Designing a minibinder against TsaE

The target is the tRNA threonylcarbamoyladenosine biosynthesis protein TsaE, from Gammaproteobacteria.

Target sequence: MNLTINLATEQDTLNLGGNLAAQCKTKKGGLIIFLIGDLGAGKTTLTRGFLTALGYEGIVKSPTYALVESYLLNHDLNVHHFDFYRLSNPGELEFIGIEDYFNQQAICLIEWPEYAYDQIPPPDLQIHLAYTKTEGRSASLQINTIKGSILLDGMVHC

Starting binder sequence: SPKTTESELAEIAAEFGPQAAQLAKAVVAFVKGDLFRPDLEGLNWNDYEITLSTKYLPSMRRKKKN

All structures and changes in binding described here are computational predictions, not experimental observations.

The first mutant is made from the starting design, which serves as the template, meaning the best design so far. What happens when T51Q puts a glutamine in the binder's first strand?

Result: The replacement is predicted to weaken binding greatly. Binder Thr51 only grazes target Thr4 and Asn6, yet with glutamine the binder cannot be placed reliably on the target. Threonine branches at its beta carbon, which favors an extended backbone, so it may matter more for the strand's shape than for direct contact. The template is unchanged.

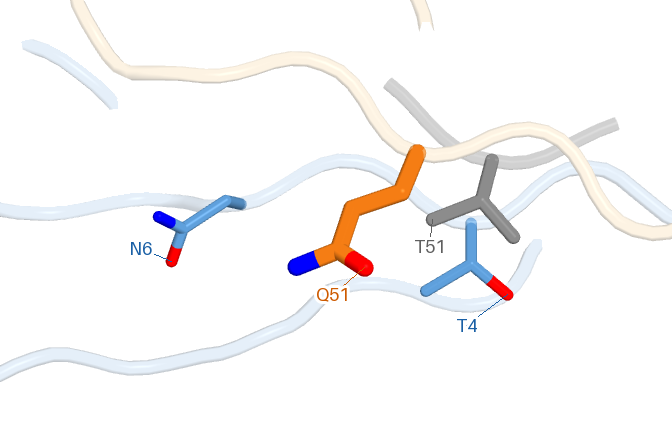
T51Q beside target Thr4 and Asn6, with the old side chain in gray, the new one in orange and the target's residues in blue. Only one of the repeated predictions is pictured each time, with dashes for its possible hydrogen bonds; the text counts only contacts that most of the models share.

One position along the same strand, L52I exchanges leucine for its isomer. How does this mutant compare with the template?

Result: The modelled interaction gets stronger. Binder Ile52 keeps the backbone hydrogen bonds that leucine makes with target Thr4 and Asn6, though it gives up the packing against Ile5. Elsewhere, binder Tyr48 gains a backbone hydrogen bond with target Asn2, and binder Ile50 settles against target Met1. A beta-branched, nonpolar side chain plausibly helps the binder's strand pair with the target's. This mutant becomes the template.

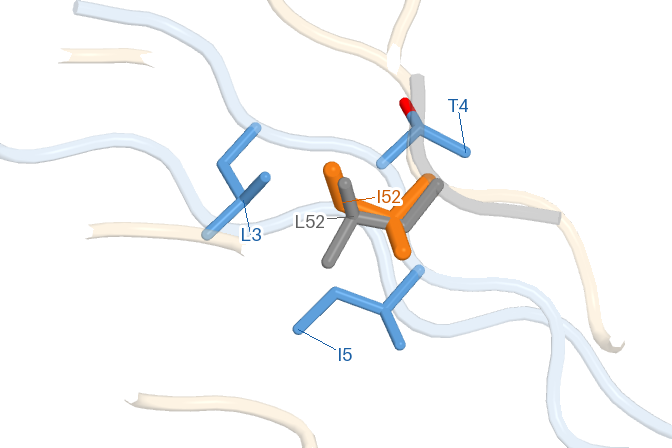
L52I with target Leu3, Thr4 and Ile5.

What follows from E49L, which makes an acidic position in that strand hydrophobic?

Result: The predicted effect is strongly negative. Binder Glu49 has only marginal contact with target Asn2, but the leucine mutant has no dependable bound arrangement. So light a contact does not explain the loss, although the position may need a polar side chain that is comfortable in water. Glu49 stays.

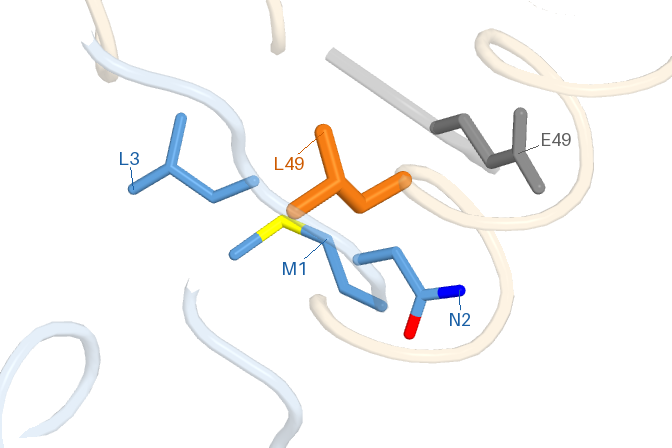
E49L laid onto the template's pose, with target Met1, Asn2 and Leu3.

At the same position, E49D keeps the negative charge on a shorter side chain. What does that do?

Result: The replacement is predicted to be tolerated, with no real gain or loss. Where glutamate merely brushes target Asn2, binder Asp49 forms a hydrogen bond to its backbone. However, binder Tyr48 loses its backbone bond to that residue, and binder Ala26 and Val27 lose their packing against target Met155 and Met1, respectively. These changes may offset one another. The template keeps Glu49.

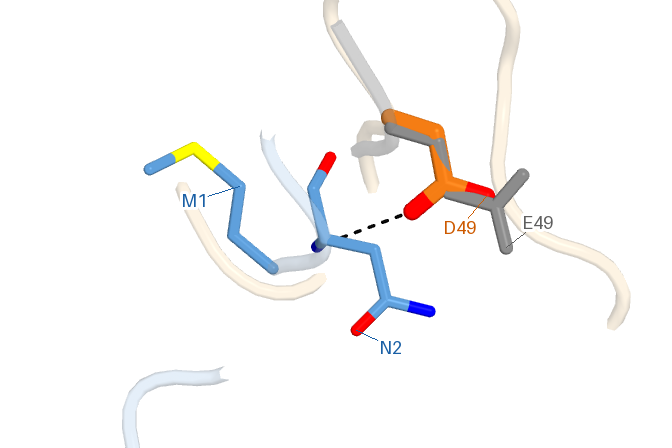
E49D near target Met1 and Asn2.

Near the binder's C terminus, K63R trades one basic loop residue for another. How does the mutant fare?

Result: Predicted binding is about the same. Binder Lys63 lightly touches target Met1 and Asn2, and arginine just reaches Asn2. The Ala26, Val27 and Tyr48 contacts that the binder loses with E49D disappear here too, without evident cost. Either basic residue seems to suit this peripheral site, and Lys63 is retained.

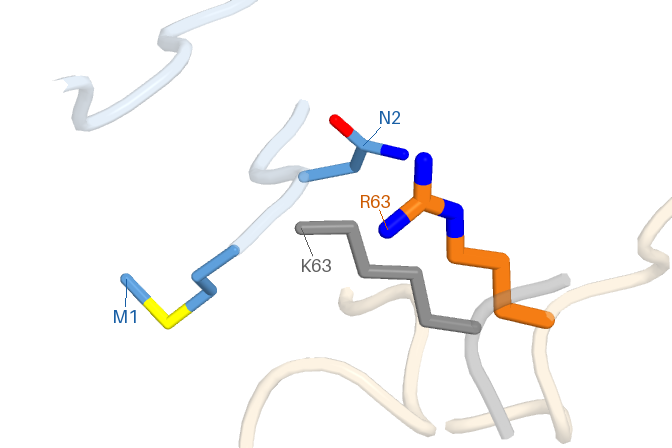
K63R alongside target Met1 and Asn2.

In the binder's second helix, F30I replaces an aromatic ring with a smaller, branched side chain. What is the effect?

Result: It is predicted to be severely damaging. Binder Phe30 lies against target Leu16, Asn19, Leu20 and Leu151, all in helices, and its backbone forms a hydrogen bond to Asn19. With isoleucine, no convincing complex emerges. The likely reading is that hydrophobicity is not enough, and that this largely nonpolar patch calls for the size and flat shape of a phenyl ring. Phe30 remains.

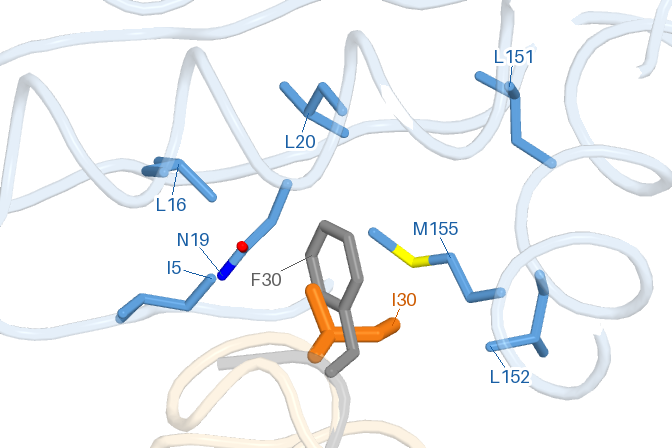
F30I among target residues including Leu16, Asn19, Leu20 and Leu151.

How does the design respond to Y48R, which puts a flexible, positively charged residue into the first strand?

Result: The modelled interaction gets much weaker. Binder Tyr48 pairs through its backbone with target Asn2, whereas the arginine mutant has no well-defined position on the target. Arginine has the same backbone groups, so the ring may serve indirectly, perhaps by supporting the binder's own fold. The replacement is dropped.

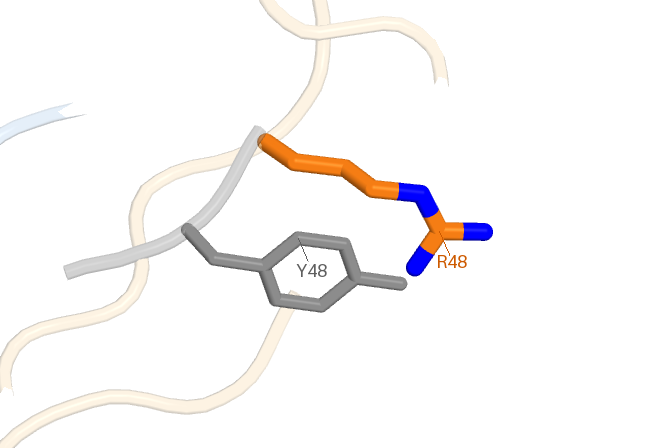
Y48R laid onto the template's pose, with no target residue near enough to be drawn.

What happens when E49P introduces a proline into the same strand?

Result: The replacement is predicted to impair binding severely. The faint contact of binder Glu49 with target Asn2 gives way to a complex too uncertain to interpret. Proline lacks a backbone NH and tends to distort strands. Like leucine, it also removes the acidic group that the tolerated aspartate preserves, so either change could contribute. The template stays as it is.

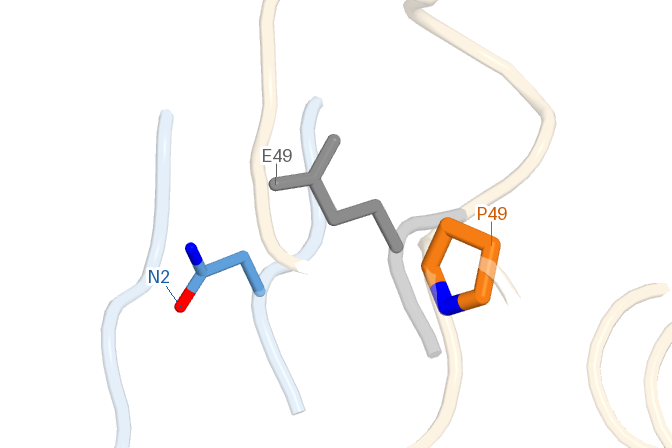
E49P superimposed on the template's pose, next to target Asn2.

In the loop after the second helix, L35R swaps a hydrophobic side chain for a charged one. How does this compare with the template?

Result: It is predicted to improve binding. Binder Leu35 has no consistent contact with the target, while Arg35 just reaches target Asp153. Binder Tyr48 loses its backbone bond with target Asn2, and binder Ile50 its packing against target Met1. Charge attraction may help, but the new contact is slight, and the benefit could instead come from removing a leucine that is poorly suited to the loop. The template now carries L52I+L35R.

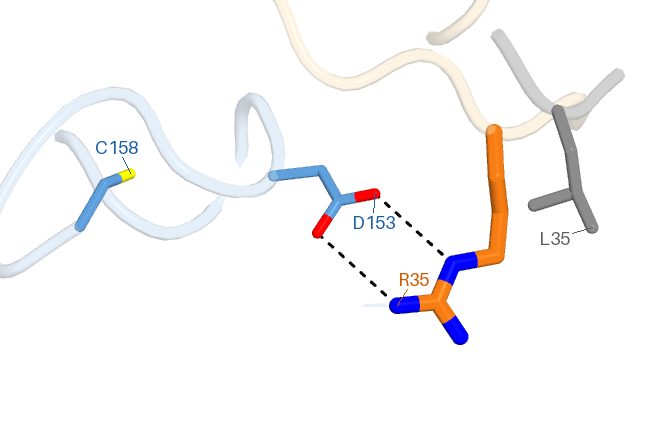
L35R with target Asp153 and Cys158.

What does R35P do when it puts proline in place of that arginine?

Result: The predicted effect is neutral. The light touch of binder Arg35 on target Asp153 disappears, and proline makes no lasting contact of its own. Since proline does about as well without a charge, the gain over leucine probably does not depend on attraction to Asp153. Arg35 is carried forward.

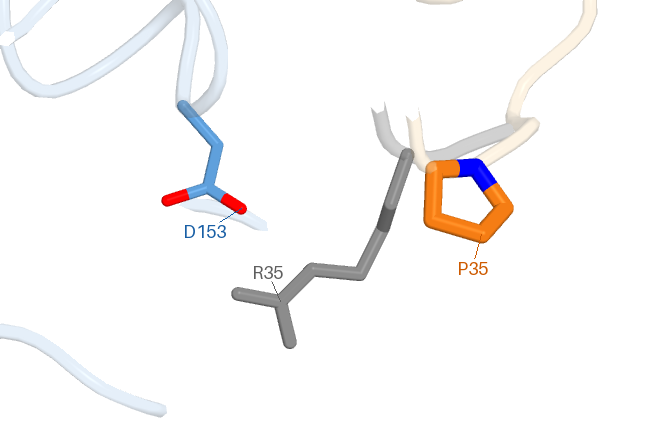
R35P near target Asp153.

Farther along that loop, L40I moves the side chain's branch point closer to the backbone. What is the outcome?

Result: The replacement is predicted to weaken binding sharply. Binder Leu40 has no persistent target contact in this template, although it rests against target Met155 in the starting design. With isoleucine, the binder's placement becomes unreliable. The contacts do not account for so large an effect, and altered loop geometry is only a possibility. Leu40 is kept.

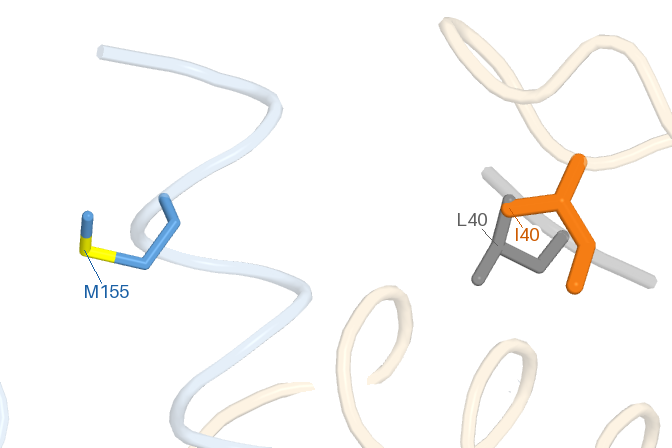
L40I beside target Met155.

Just before the first strand, N46D turns a neutral amide into an acid of similar shape. How does this mutant perform?

Result: The modelled interaction is essentially unchanged. Binder Asn46 forms a hydrogen bond to the backbone of target Met1, and Asp46 does likewise. Both offer an oxygen acceptor at the same reach, which may be all this contact requires. The template retains Asn46.

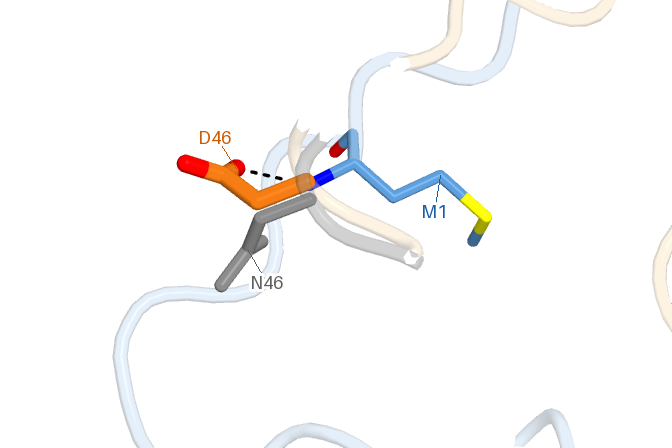
N46D next to target Met1.

Back in the second helix, F30Y adds a hydroxyl group to the ring. What follows?

Result: The predicted effect is negative and large. In this template, binder Phe30 nestles against target Leu16, Asn19, Leu20 and Gln23, with its backbone bonded to Asn19. The tyrosine mutant yields no trustworthy complex. Its hydroxyl may crowd the site or be buried without a hydrogen-bonding partner. Together with F30I, this suggests a close fit to phenylalanine, which stays.

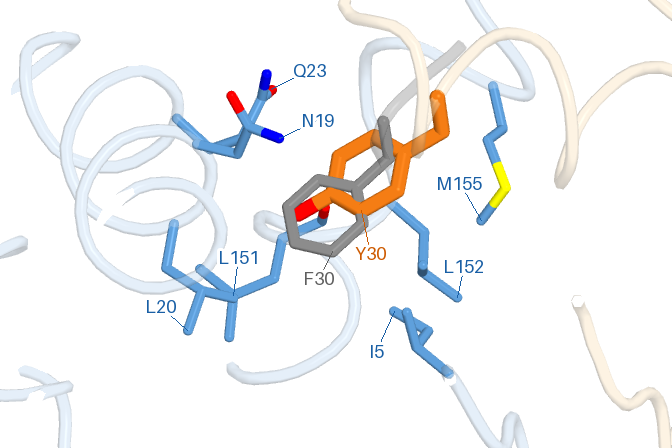
F30Y amid target residues including Ile5, Asn19, Leu20 and Gln23.

About a helical turn away, V27F replaces a small nonpolar residue with a bulky aromatic one. What does this do to the design?

Result: It is predicted to be advantageous. Binder Val27 packs only against target Leu3, whereas Phe27 keeps that contact and extends to Ile143, Leu151 and Leu152. Binder Phe30 and Ile52 also come to rest on target Leu3, and binder Asn46 gains a hydrogen bond to target Asn2. In exchange, binder Leu23 and Trp45 lose their packing against target Met1, and Trp45 also leaves target Ser149. The ring appears to fill a hydrophobic space between the target's strands and a helix that valine is too short to span. The template becomes L52I+L35R+V27F.

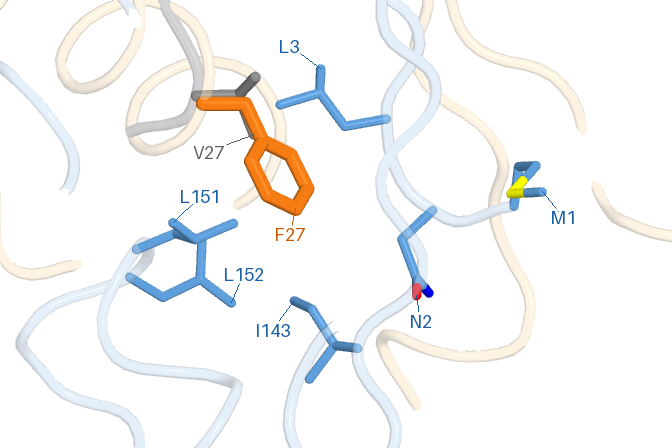
V27F with target residues including Leu3, Ile143, Leu151 and Leu152.

Valine is common in beta strands. How does the mutant fare when Y48V places it in the binder's first strand?

Result: The replacement is predicted to be highly damaging. Binder Tyr48 now only skims target Met1 and Asn2, yet with valine there is no credible docking arrangement. Both arginine and valine do poorly here, which supports the inference that the large aromatic side chain has a structural role beyond its target contacts. Tyr48 remains in place.

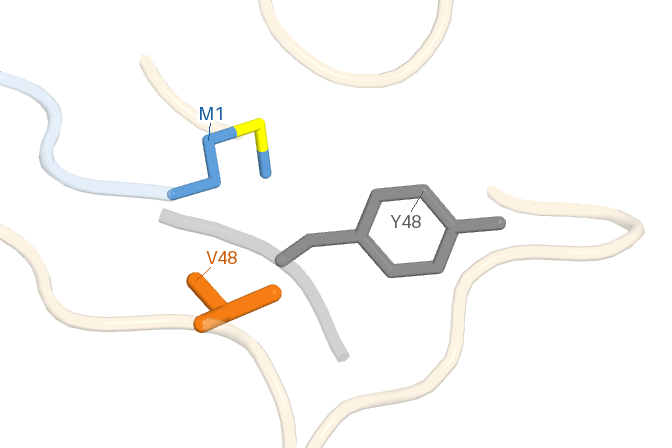
Y48V near target Met1.

What is the effect of L40T, which makes loop position 40 smaller and more polar?

Result: It is predicted to impair binding. In the current template, binder Leu40 sits against target Met155, while threonine hardly reaches it. A shorter, polar side chain is probably a poorer partner for methionine. Threonine and isoleucine are also both beta-branched, a shape this loop may disfavor. The template keeps its leucine.

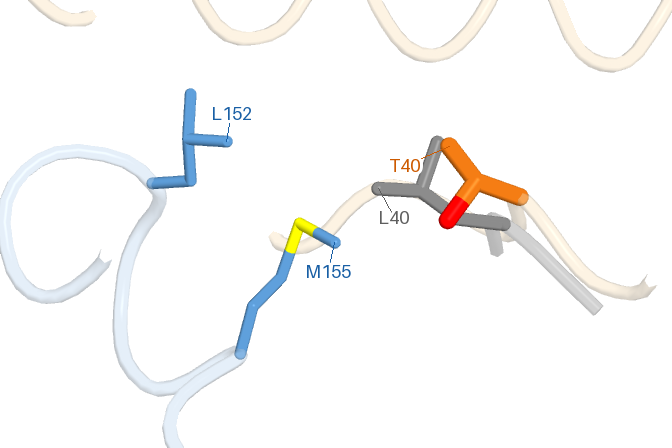
L40T alongside target Leu152 and Met155.

In the first strand, I52Q introduces a longer side chain ending in an amide. How does it compare with the template?

Result: The modelled interaction gets far weaker. Binder Ile52 packs against target Leu3 and pairs through its backbone with Thr4 and Asn6, but the glutamine mutant cannot be positioned with any certainty. Leucine and isoleucine both support that pairing, which suggests that a nonpolar side chain helps hold the strand in place. Ile52 is retained.

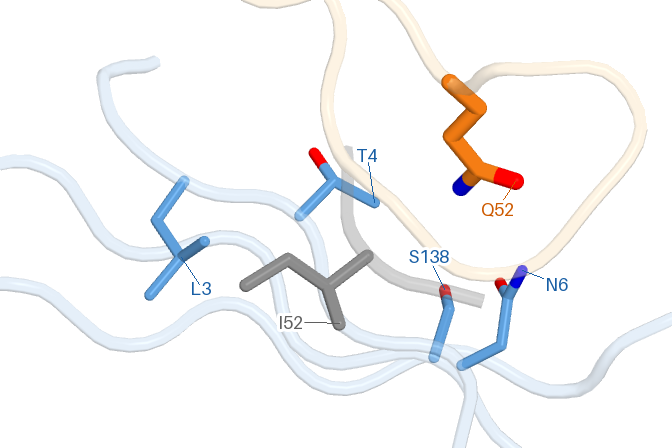
I52Q laid onto the template's pose, with target Leu3, Thr4, Asn6 and Ser138.

In the loop leading into that strand, W45V exchanges an indole ring for a compact hydrophobic group. What happens?

Result: The replacement is predicted to weaken binding. Binder Trp45 spans target Asn2, Ile143 and Met155, whereas valine lies against Met1 alone. Binder Phe27 trades target Ile143 for Met1, binder Phe30 loses target Leu3, and the hydrogen bond from binder Asn46 shifts from target Asn2 to the backbone of Met1. Tryptophan's bulk seems both to cover nonpolar surface and to keep neighboring contacts seated. Trp45 stays.

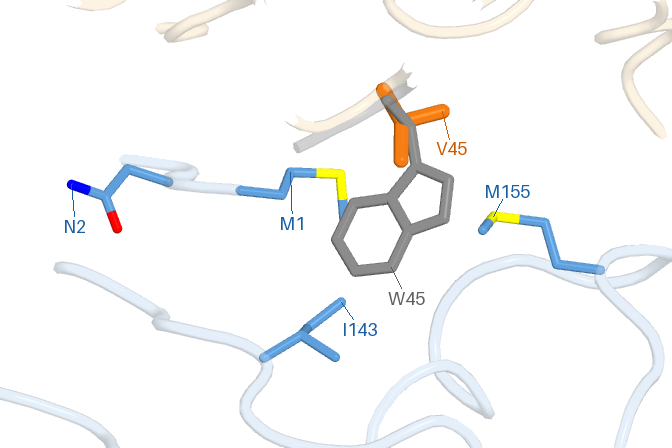
W45V with target Met1, Asn2, Ile143 and Met155.

Just past the second helix, G33Q adds a side chain where there is none. How does the design respond?

Result: The predicted effect is strongly negative. Binder Gly33 makes only glancing contact with target Asn19, and the glutamine mutant has no reliable binding mode. Glycine can adopt backbone angles that are difficult for other residues, so the turn out of the helix may depend on it, or there may be too little room for glutamine. Gly33 is kept.

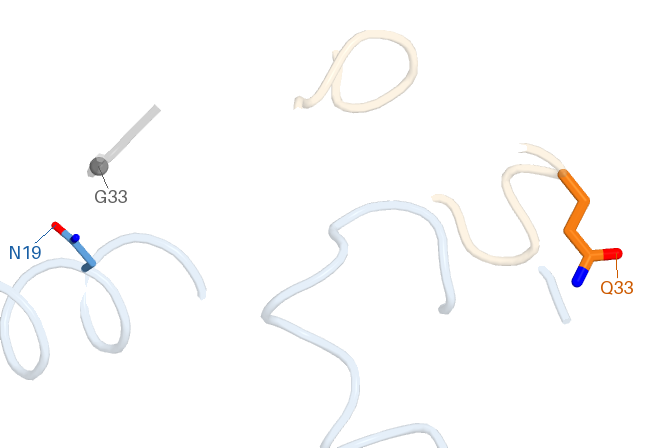
G33Q superimposed on the template's pose, beside target Asn19.

The best design overall carries V27F+L35R+L52I. It is predicted to bind much more strongly than the starting design, and its interface is modelled with confidence.

Final binder sequence: SPKTTESELAEIAAEFGPQAAQLAKAFVAFVKGDRFRPDLEGLNWNDYEITISTKYLPSMRRKKKN

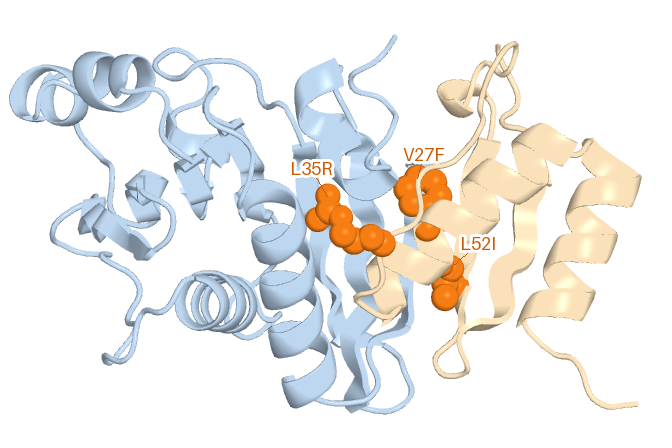
The whole final complex, with the target in pale blue, the binder in pale orange and the side chains that differ from the start as orange spheres.

The predictions favor a binder that pairs a strand with the target's N-terminal strand and covers the hydrophobic surface beside it. Binder Ile50 and Ile52 make the backbone hydrogen bonds to target Asn2, Thr4 and Asn6, and both pack against Leu3. Position 52 does best with nonpolar, beta-branched isoleucine. From the binder's second helix, Phe27 reaches target Leu3, Ile143, Leu151 and Leu152, while Phe30 fits the patch around target Leu16, Asn19 and Leu20. Both positions favor a phenyl ring. In the binder's loop, large hydrophobic side chains, Leu40 and Trp45, cover target Met155.

Some peripheral binder positions allow more choice. Arg35 forms a salt bridge with target Asp153 in the final model, although proline does about as well on an earlier template. Position 46 accepts asparagine or aspartate, and position 63 lysine or arginine.

The predictions argue against shrinking Phe30 or adding a hydroxyl to it, shrinking Trp45, putting polar glutamine at position 52, or placing a beta-branched residue at position 40. They also favor keeping the binder's Gly33, Tyr48, Thr51 and an acidic residue at position 49, because a side chain that scarcely meets the target is not necessarily free to change.